Client: The target is an anti-sigma factor antagonist from Actinomycetota.

Target sequence: MNSSRYVNAEIDIPPHDPPSGAIVCRLEGELVAASAAQTREAMTSLLSEDQVVLDLSGTWFIDSAGLGALIGGVRRIREHGGRVVVSSCRPGVERLLRMVGFDRVVPVVHNLDQARAVLDATPLRSIRIDAGGGSATPRGR

Starting binder: MSIAELKEALKLAALRILIDDLAPELDSESLDFFEELHEVFEETDDKEEIIEAAKEFAEKMEKKKEEKKQ

In silico complex, binder last:
Amino acid sequence: MNSSRYVNAEIDIPPHDPPSGAIVCRLEGELVAASAAQTREAMTSLLSEDQVVLDLSGTWFIDSAGLGALIGGVRRIREHGGRVVVSSCRPGVERLLRMVGFDRVVPVVHNLDQARAVLDATPLRSIRIDAGGGSATPRGR
Amino acid sequence: MSIAELKEALKLAALRILIDDLAPELDSESLDFFEELHEVFEETDDKEEIIEAAKEFAEKMEKKKEEKKQ
């Protein structure tokens, strides 16, 4: 079994009450061809989630292959009804994402507070968790 | 520009085409075309073959764009 030296994914509960069940997935390392399988696997674990924050604060490098894996994962999450926001990019990573137009696919924001605000649509929306999740169709939309 | 730099530039351009023309409808077939491009780039450093593969990718994406028109 190969070492996972390029990307580690951590899924965290937000430090405050979750905005409608959002999950934070932090991708650490380099997003490149060698780590694409780990990136894809981490994002596959999020397919049942209504709201996903991809925290790239630990991503110090990304190339075209890593970006392709990221796009593919975003597509699959959205196909299952989820929303994705990218958060906390380092300047070089953010520049690449914007250069290819990735910010037209998903919001790219500066920190987790902004990600929470974007996902809530209204900052004071209900804190009730959508307990109907887990179906094969998008949640109660 | 080195061959490696050319490959990266063409793959980034391919991703821009994919995003600009088909977002949010990034279906698995479009990503398969991108993976095919990547595989060709891994098998050759011949500039003419690299450019031809990039042209084939662009043609496939143009065909998909025409299919999406109504």

Consultant: All the structures and outcomes here come from computational predictions of the binding interface, not from measurements.

Client: What does E62→K do to the binder?

Consultant: E62 sits in helix 3 and has no steady contact with the target. Predicted affinity is about the same after the swap. K62 makes no steady contact either, so the reversed charge is probably too remote to matter. The starting design remains the running best.

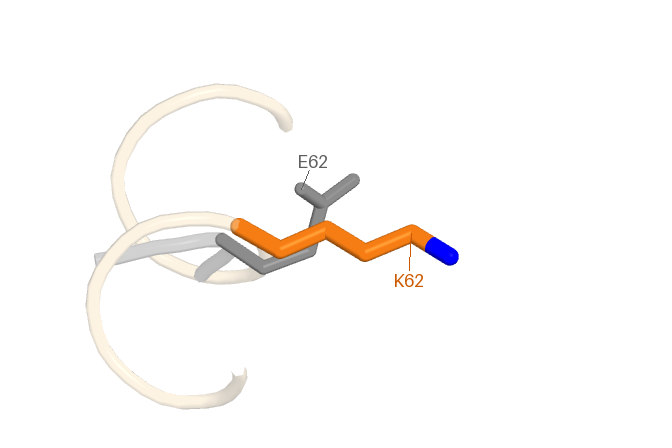
E62→K is shown with no target residue near enough to draw; close-ups color the old side chain gray, the new one orange and target residues blue. Here and below, any dashes link polar atoms that lie close in one sampled model; the text counts only contacts that most of the models share.

Client: How about D20→E?

Consultant: D20, in helix 1, forms a salt bridge with the target's R104. The swap is expected to make little difference and is not kept. E20 retains the negative charge but only grazes R104, which suggests that the bridge contributes little.

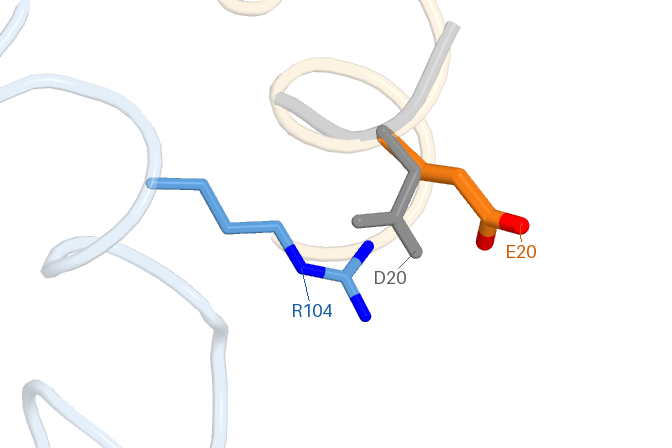
D20→E is shown beside the target's R104.

Client: And L12→N?

Consultant: L12, also in helix 1, rests against the target's S64, L96 and V100. Predicted affinity is far lower, so L12 stays. The mutant cannot be placed reliably on the target, leaving its contacts unknown. A polar amide is probably a poor substitute for leucine against the greasy side chains of L96 and V100.

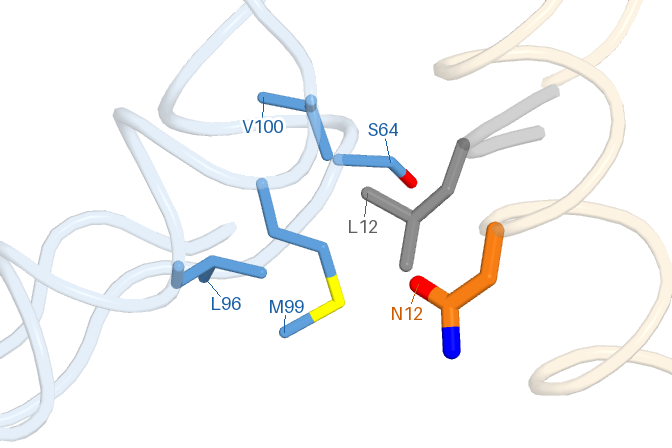
L12→N is shown with the target's S64, L96, M99 and V100.

Client: What happens with L26→Q?

Consultant: L26 lies in the loop between helices 1 and 2, against the target's I71, R75 and V105. This swap is expected to hurt and is dropped. The mutant's position on the target is uncertain, but I71 and V105 offer a nonpolar surface that likely suits leucine better than glutamine.

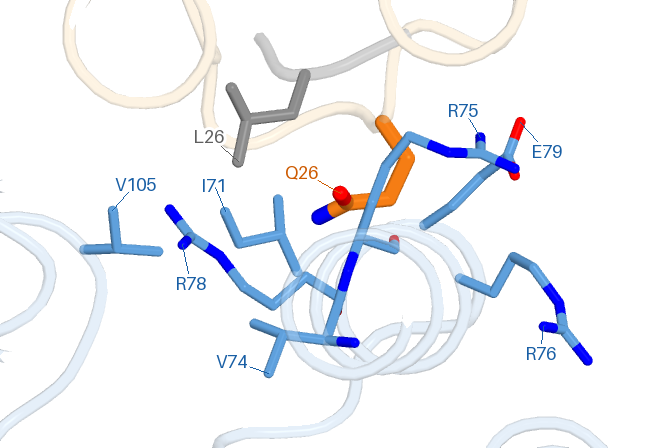
L26→Q, laid onto the earlier design's pose, is shown with target residues including I71, R75 and V105.

Client: What about E8→D?

Consultant: E8, in helix 1, nestles against the target's S64 and hydrogen-bonds to both its side chain and its backbone, despite the like charge of the target's D63 nearby. The shorter acid gives a much lower predicted affinity, so E8 stays. No dependable binding pose emerges. Aspartate may fall short of those hydrogen bonds while still bringing a negative charge near D63.

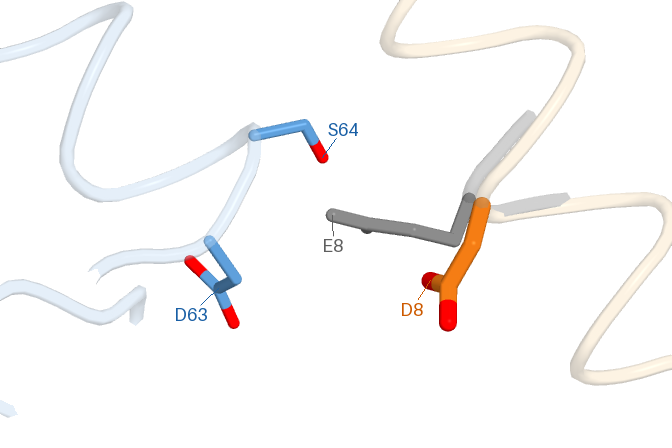
E8→D, laid onto the earlier design's pose, is shown with the target's D63 and S64.

Client: How does R16→W fare?

Consultant: R16, in helix 1, leans on the target's V100. Predicted affinity is lower with tryptophan, and the swap is discarded. The mutant's placement is too uncertain to read contacts from. Perhaps arginine's slim, flexible chain can lie along V100 where a broad, rigid ring cannot.

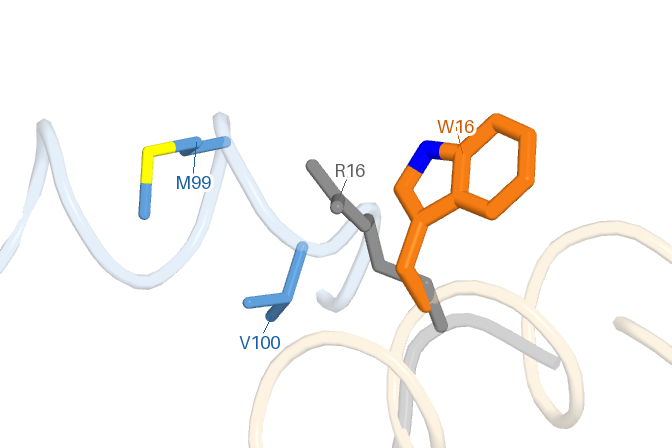
R16→W is shown with the target's M99 and V100.

Client: What does A23→G do?

Consultant: A23 is in the loop and just brushes the target's V105. The swap is expected to help, and this mutant becomes the running best. G23 touches V105 just as lightly, so the contacts do not explain the gain. Glycine allows backbone angles that other residues resist, which may help the loop settle.

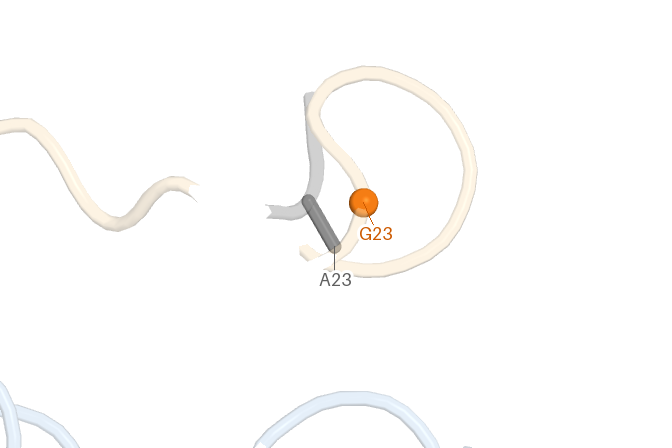
A23→G is shown with the old binder laid onto the new pose and no target residue near enough to draw.

Client: And K11→G, on that background?

Consultant: K11, in helix 1, lies against the target's S64. Predicted affinity is higher, so G11 joins G23 in the running best. G11 hardly meets S64, but the binder's F34 now contacts the target's S64 and G68, and the binder's L15 reaches the target's V100. Glycine usually destabilizes a helix, but removing the long lysine may let these neighbors sit closer to the target.

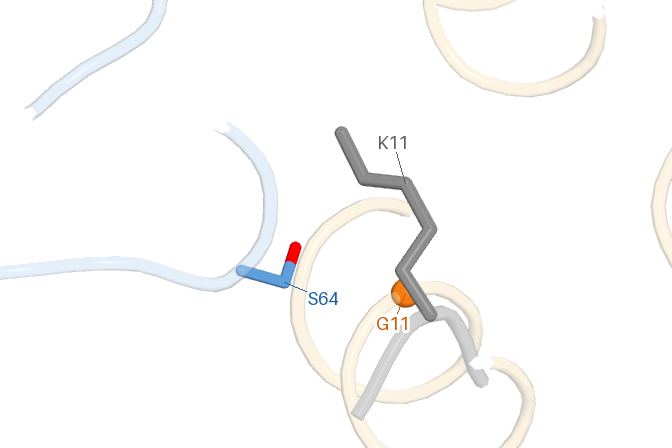
K11→G is shown beside the target's S64.

Client: What about L18→M?

Consultant: L18 is in helix 1, without steady target contact. Methionine here is expected to help and is carried into the running best. M18 has no steady contact either, so the interface offers no direct explanation. A subtle change in the binder's own packing is possible.

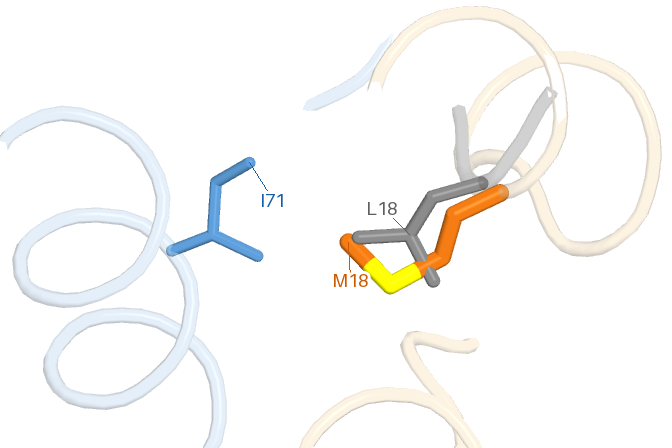
L18→M is shown with the target's I71.

Client: What comes of E8→D + E42→N?

Consultant: E8 contacts the target's D63 and S64 and hydrogen-bonds to S64, while E42, in helix 2, skims the target's A33. Together the swaps lower predicted affinity, and neither is kept. D8 loses the hydrogen bonds and only grazes D63, N42 still skims A33, and the binder's L15 loses contact with S64. E8→D is the likelier cause, given its earlier result alone, but the effect of E42→N is not isolated.

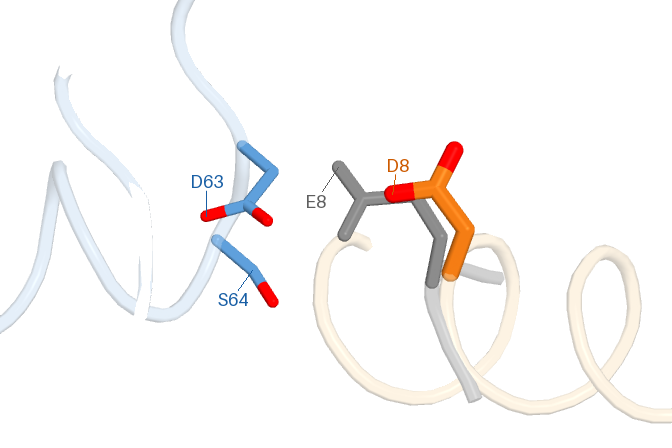
E8→D is shown with the target's D63 and S64.

Client: How does L31→Y compare with the running best?

Consultant: L31, in helix 2, sits against the target's I71 and R75. Predicted affinity is essentially unchanged, so L31 stays. Y31 keeps those contacts, adds the target's G68 and G72, and hydrogen-bonds to the backbone of G68. Elsewhere, the binder's L12 gains the target's M99, while the binder's F34 loses the target's S64. There seems to be room for a ring, but the gains and losses may cancel.

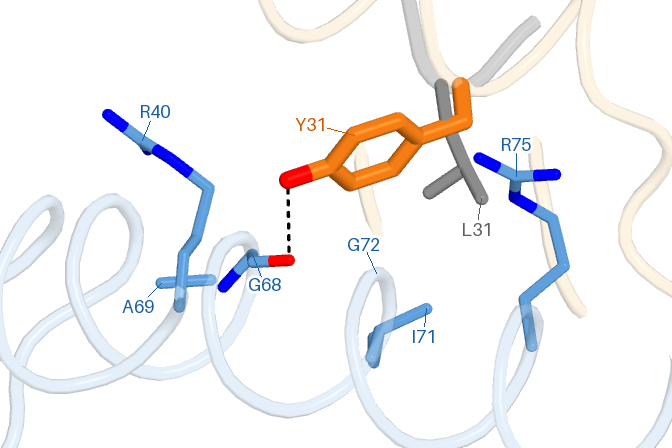
L31→Y is shown with target residues including G68, I71, G72 and R75.

Client: And G11→A + L31→K?

Consultant: G11 has only a glancing contact with the target's S64, and L31 covers the target's I71 and R75. The pair is expected to hurt and is set aside. A11 still only glances off S64, while K31 trades I71 and R75 for the target's G68. Lysine may be ill suited to a site between a nonpolar isoleucine and a positive arginine, though the alanine could also contribute.

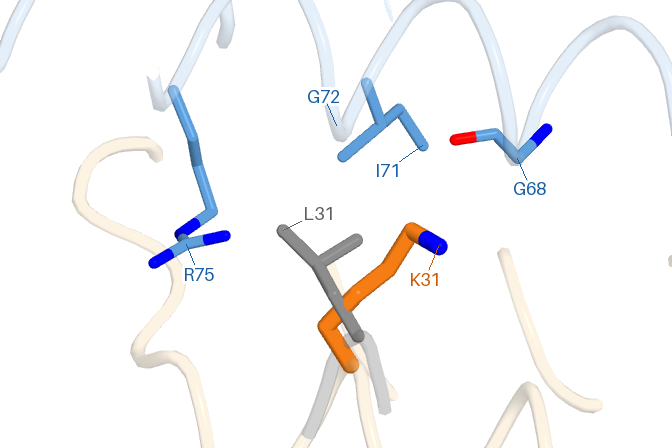
L31→K is shown with the target's G68, I71, G72 and R75.

Client: What about L26→I + S28→A?

Consultant: In the running best, L26 contacts the target's I71 and V105, and its backbone hydrogen-bonds to the target's R75. S28, in helix 2, just brushes R75. Predicted affinity is higher, and both swaps enter the running best. I26 retains only the I71 contact and A28 still brushes R75, so added contact is not the explanation. Isoleucine might shape the loop better, or alanine might favor the helix, but neither swap can be credited alone.

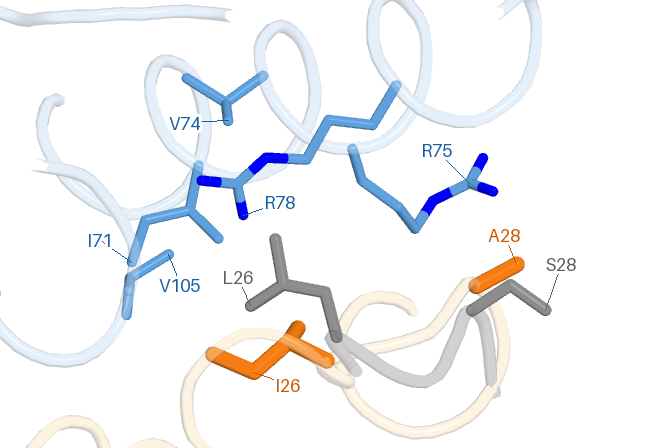
L26→I + S28→A is shown with target residues including I71, R75 and V105.

Client: What does I26→W do?

Consultant: I26 rests on the target's I71. This one is expected to hurt, so isoleucine stays. W26 spreads over the target's I71, V74, R75, V105 and V106. The binder's I19 and P24 also gain the target's F102 and V105, respectively, but the binder's L31 loses I71. The large ring may displace its neighbors from a better fit, so more contact need not mean tighter predicted binding.

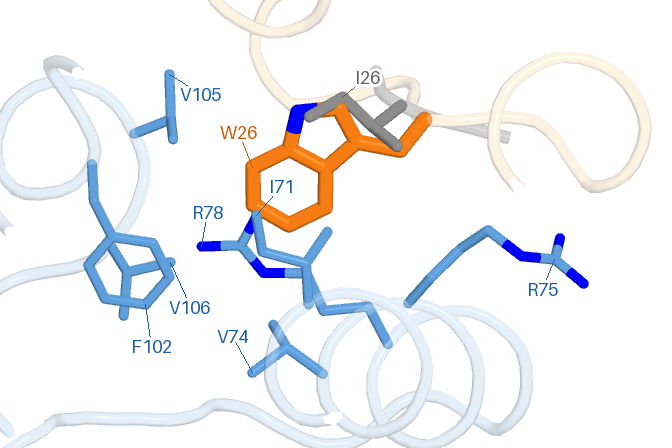
I26→W is shown with target residues including I71, V74, R75, V105 and V106.

Client: And F34→W?

Consultant: F34, in helix 2, lies over the target's S64 and G68. Predicted affinity is far lower, and F34 is retained. W34 touches the same residues, but the binder's L31 loses the target's I71, and the binder's H38 loses its hydrogen bond to S64. New hydrogen bonds, from the binder's R16 to the target's M99 backbone and from the binder's P24 backbone to the target's R78, evidently do not compensate. The larger ring probably wedges helix 2 out of position.

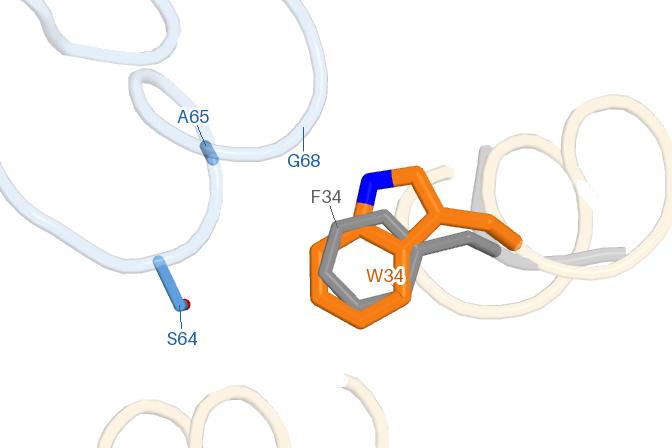
F34→W is shown with the target's S64, A65 and G68.

Client: How about D20→W?

Consultant: D20 still has its salt bridge to the target's R104. The swap is expected to neither help nor hurt, and it is not adopted. W20 lies against R104 instead. The binder's L15 trades the target's S64 for V100, the binder's I19 gains the target's I71 and R104, and the binder's I26 loses I71. As with glutamate here, the salt bridge appears dispensable.

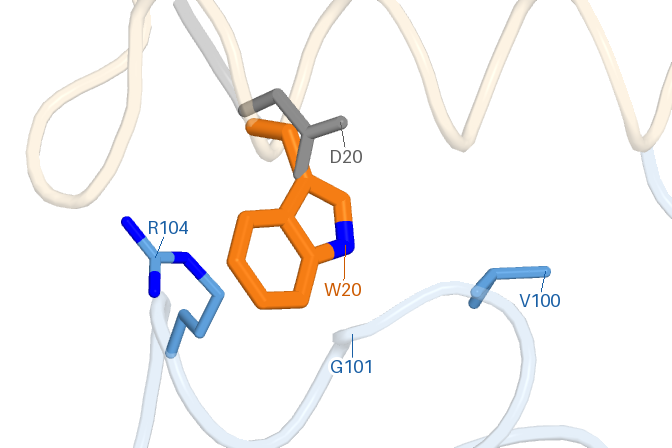
D20→W is shown with the target's V100, G101 and R104.

Client: What happens with G23→R?

Consultant: G23, in the loop, makes only faint contact with the target's R104 and V105. Arginine is expected to hurt a great deal, so glycine stays. R23 presses against R104, putting like charges close together, although the binder's I19 and L31 gain the target's I71 and G72, respectively. Repulsion is a likely cause. Since alanine also fares worse than glycine here, lost backbone freedom may add to it.

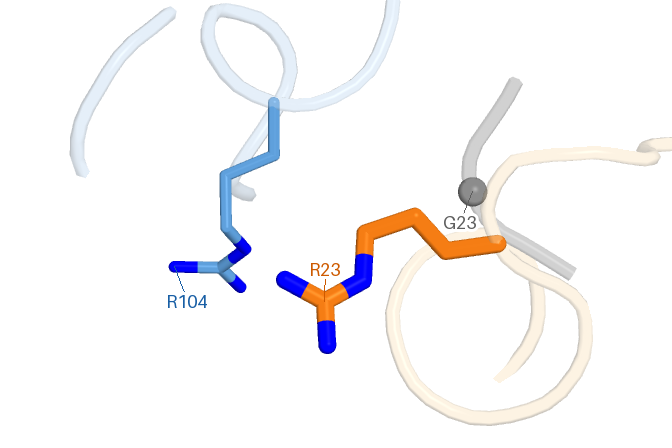
G23→R is shown beside the target's R104.

Client: Which design is best overall?

Consultant: It is the mutant carrying K11→G + L18→M + A23→G + L26→I + S28→A. Its predicted affinity is far higher than the starting design's, and its interface is modelled with confidence.

Final binder: MSIAELKEALGLAALRIMIDDLGPEIDAESLDFFEELHEVFEETDDKEEIIEAAKEFAEKMEKKKEEKKQ

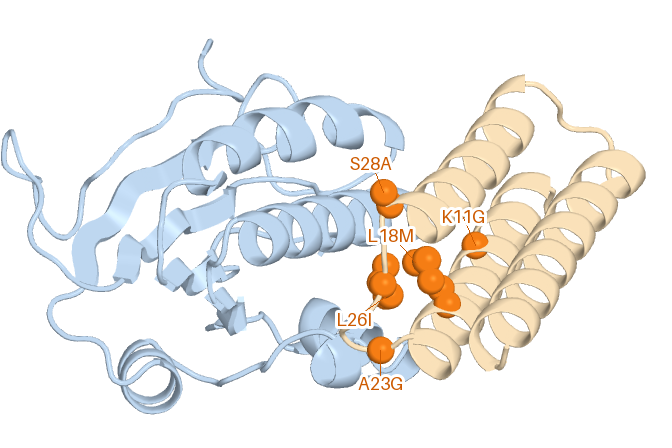
The final complex shows the target in pale blue and the binder in pale orange, with side chains that differ from the start as orange spheres.

Client: So what does this target want from a binder?

Consultant: The predictions favor a close, largely nonpolar fit with hydrogen bonds to the target's S64. On the binder's helix 1, E8 has the reach for those bonds, L12 covers the target's L96 and V100, and the slender R16 lies along V100. The binder's L15 contacts the target's S64 and L67, and its I19 meets the target's V100, G101 and V105, though neither is tested by a swap.

In the binder's loop and helix 2, the predictions favor a medium-sized hydrophobic residue at 26 and leucine or tyrosine at 31, both against the target's I71. Phenylalanine at 34 suits the target's S64 and G68, with the binder's untested H38 also hydrogen-bonding to S64. Glycine is preferred at binder positions 11 and 23, and methionine at 18 without a clear reason, while position 20 tolerates either acid or tryptophan.

The predictions argue against shortening the binder's E8, putting polar amides at 12 or 26, and placing tryptophan at 16, 26 or 34. They also disfavor arginine at 23, next to the target's R104, and, less certainly, lysine at 31, near the target's R75.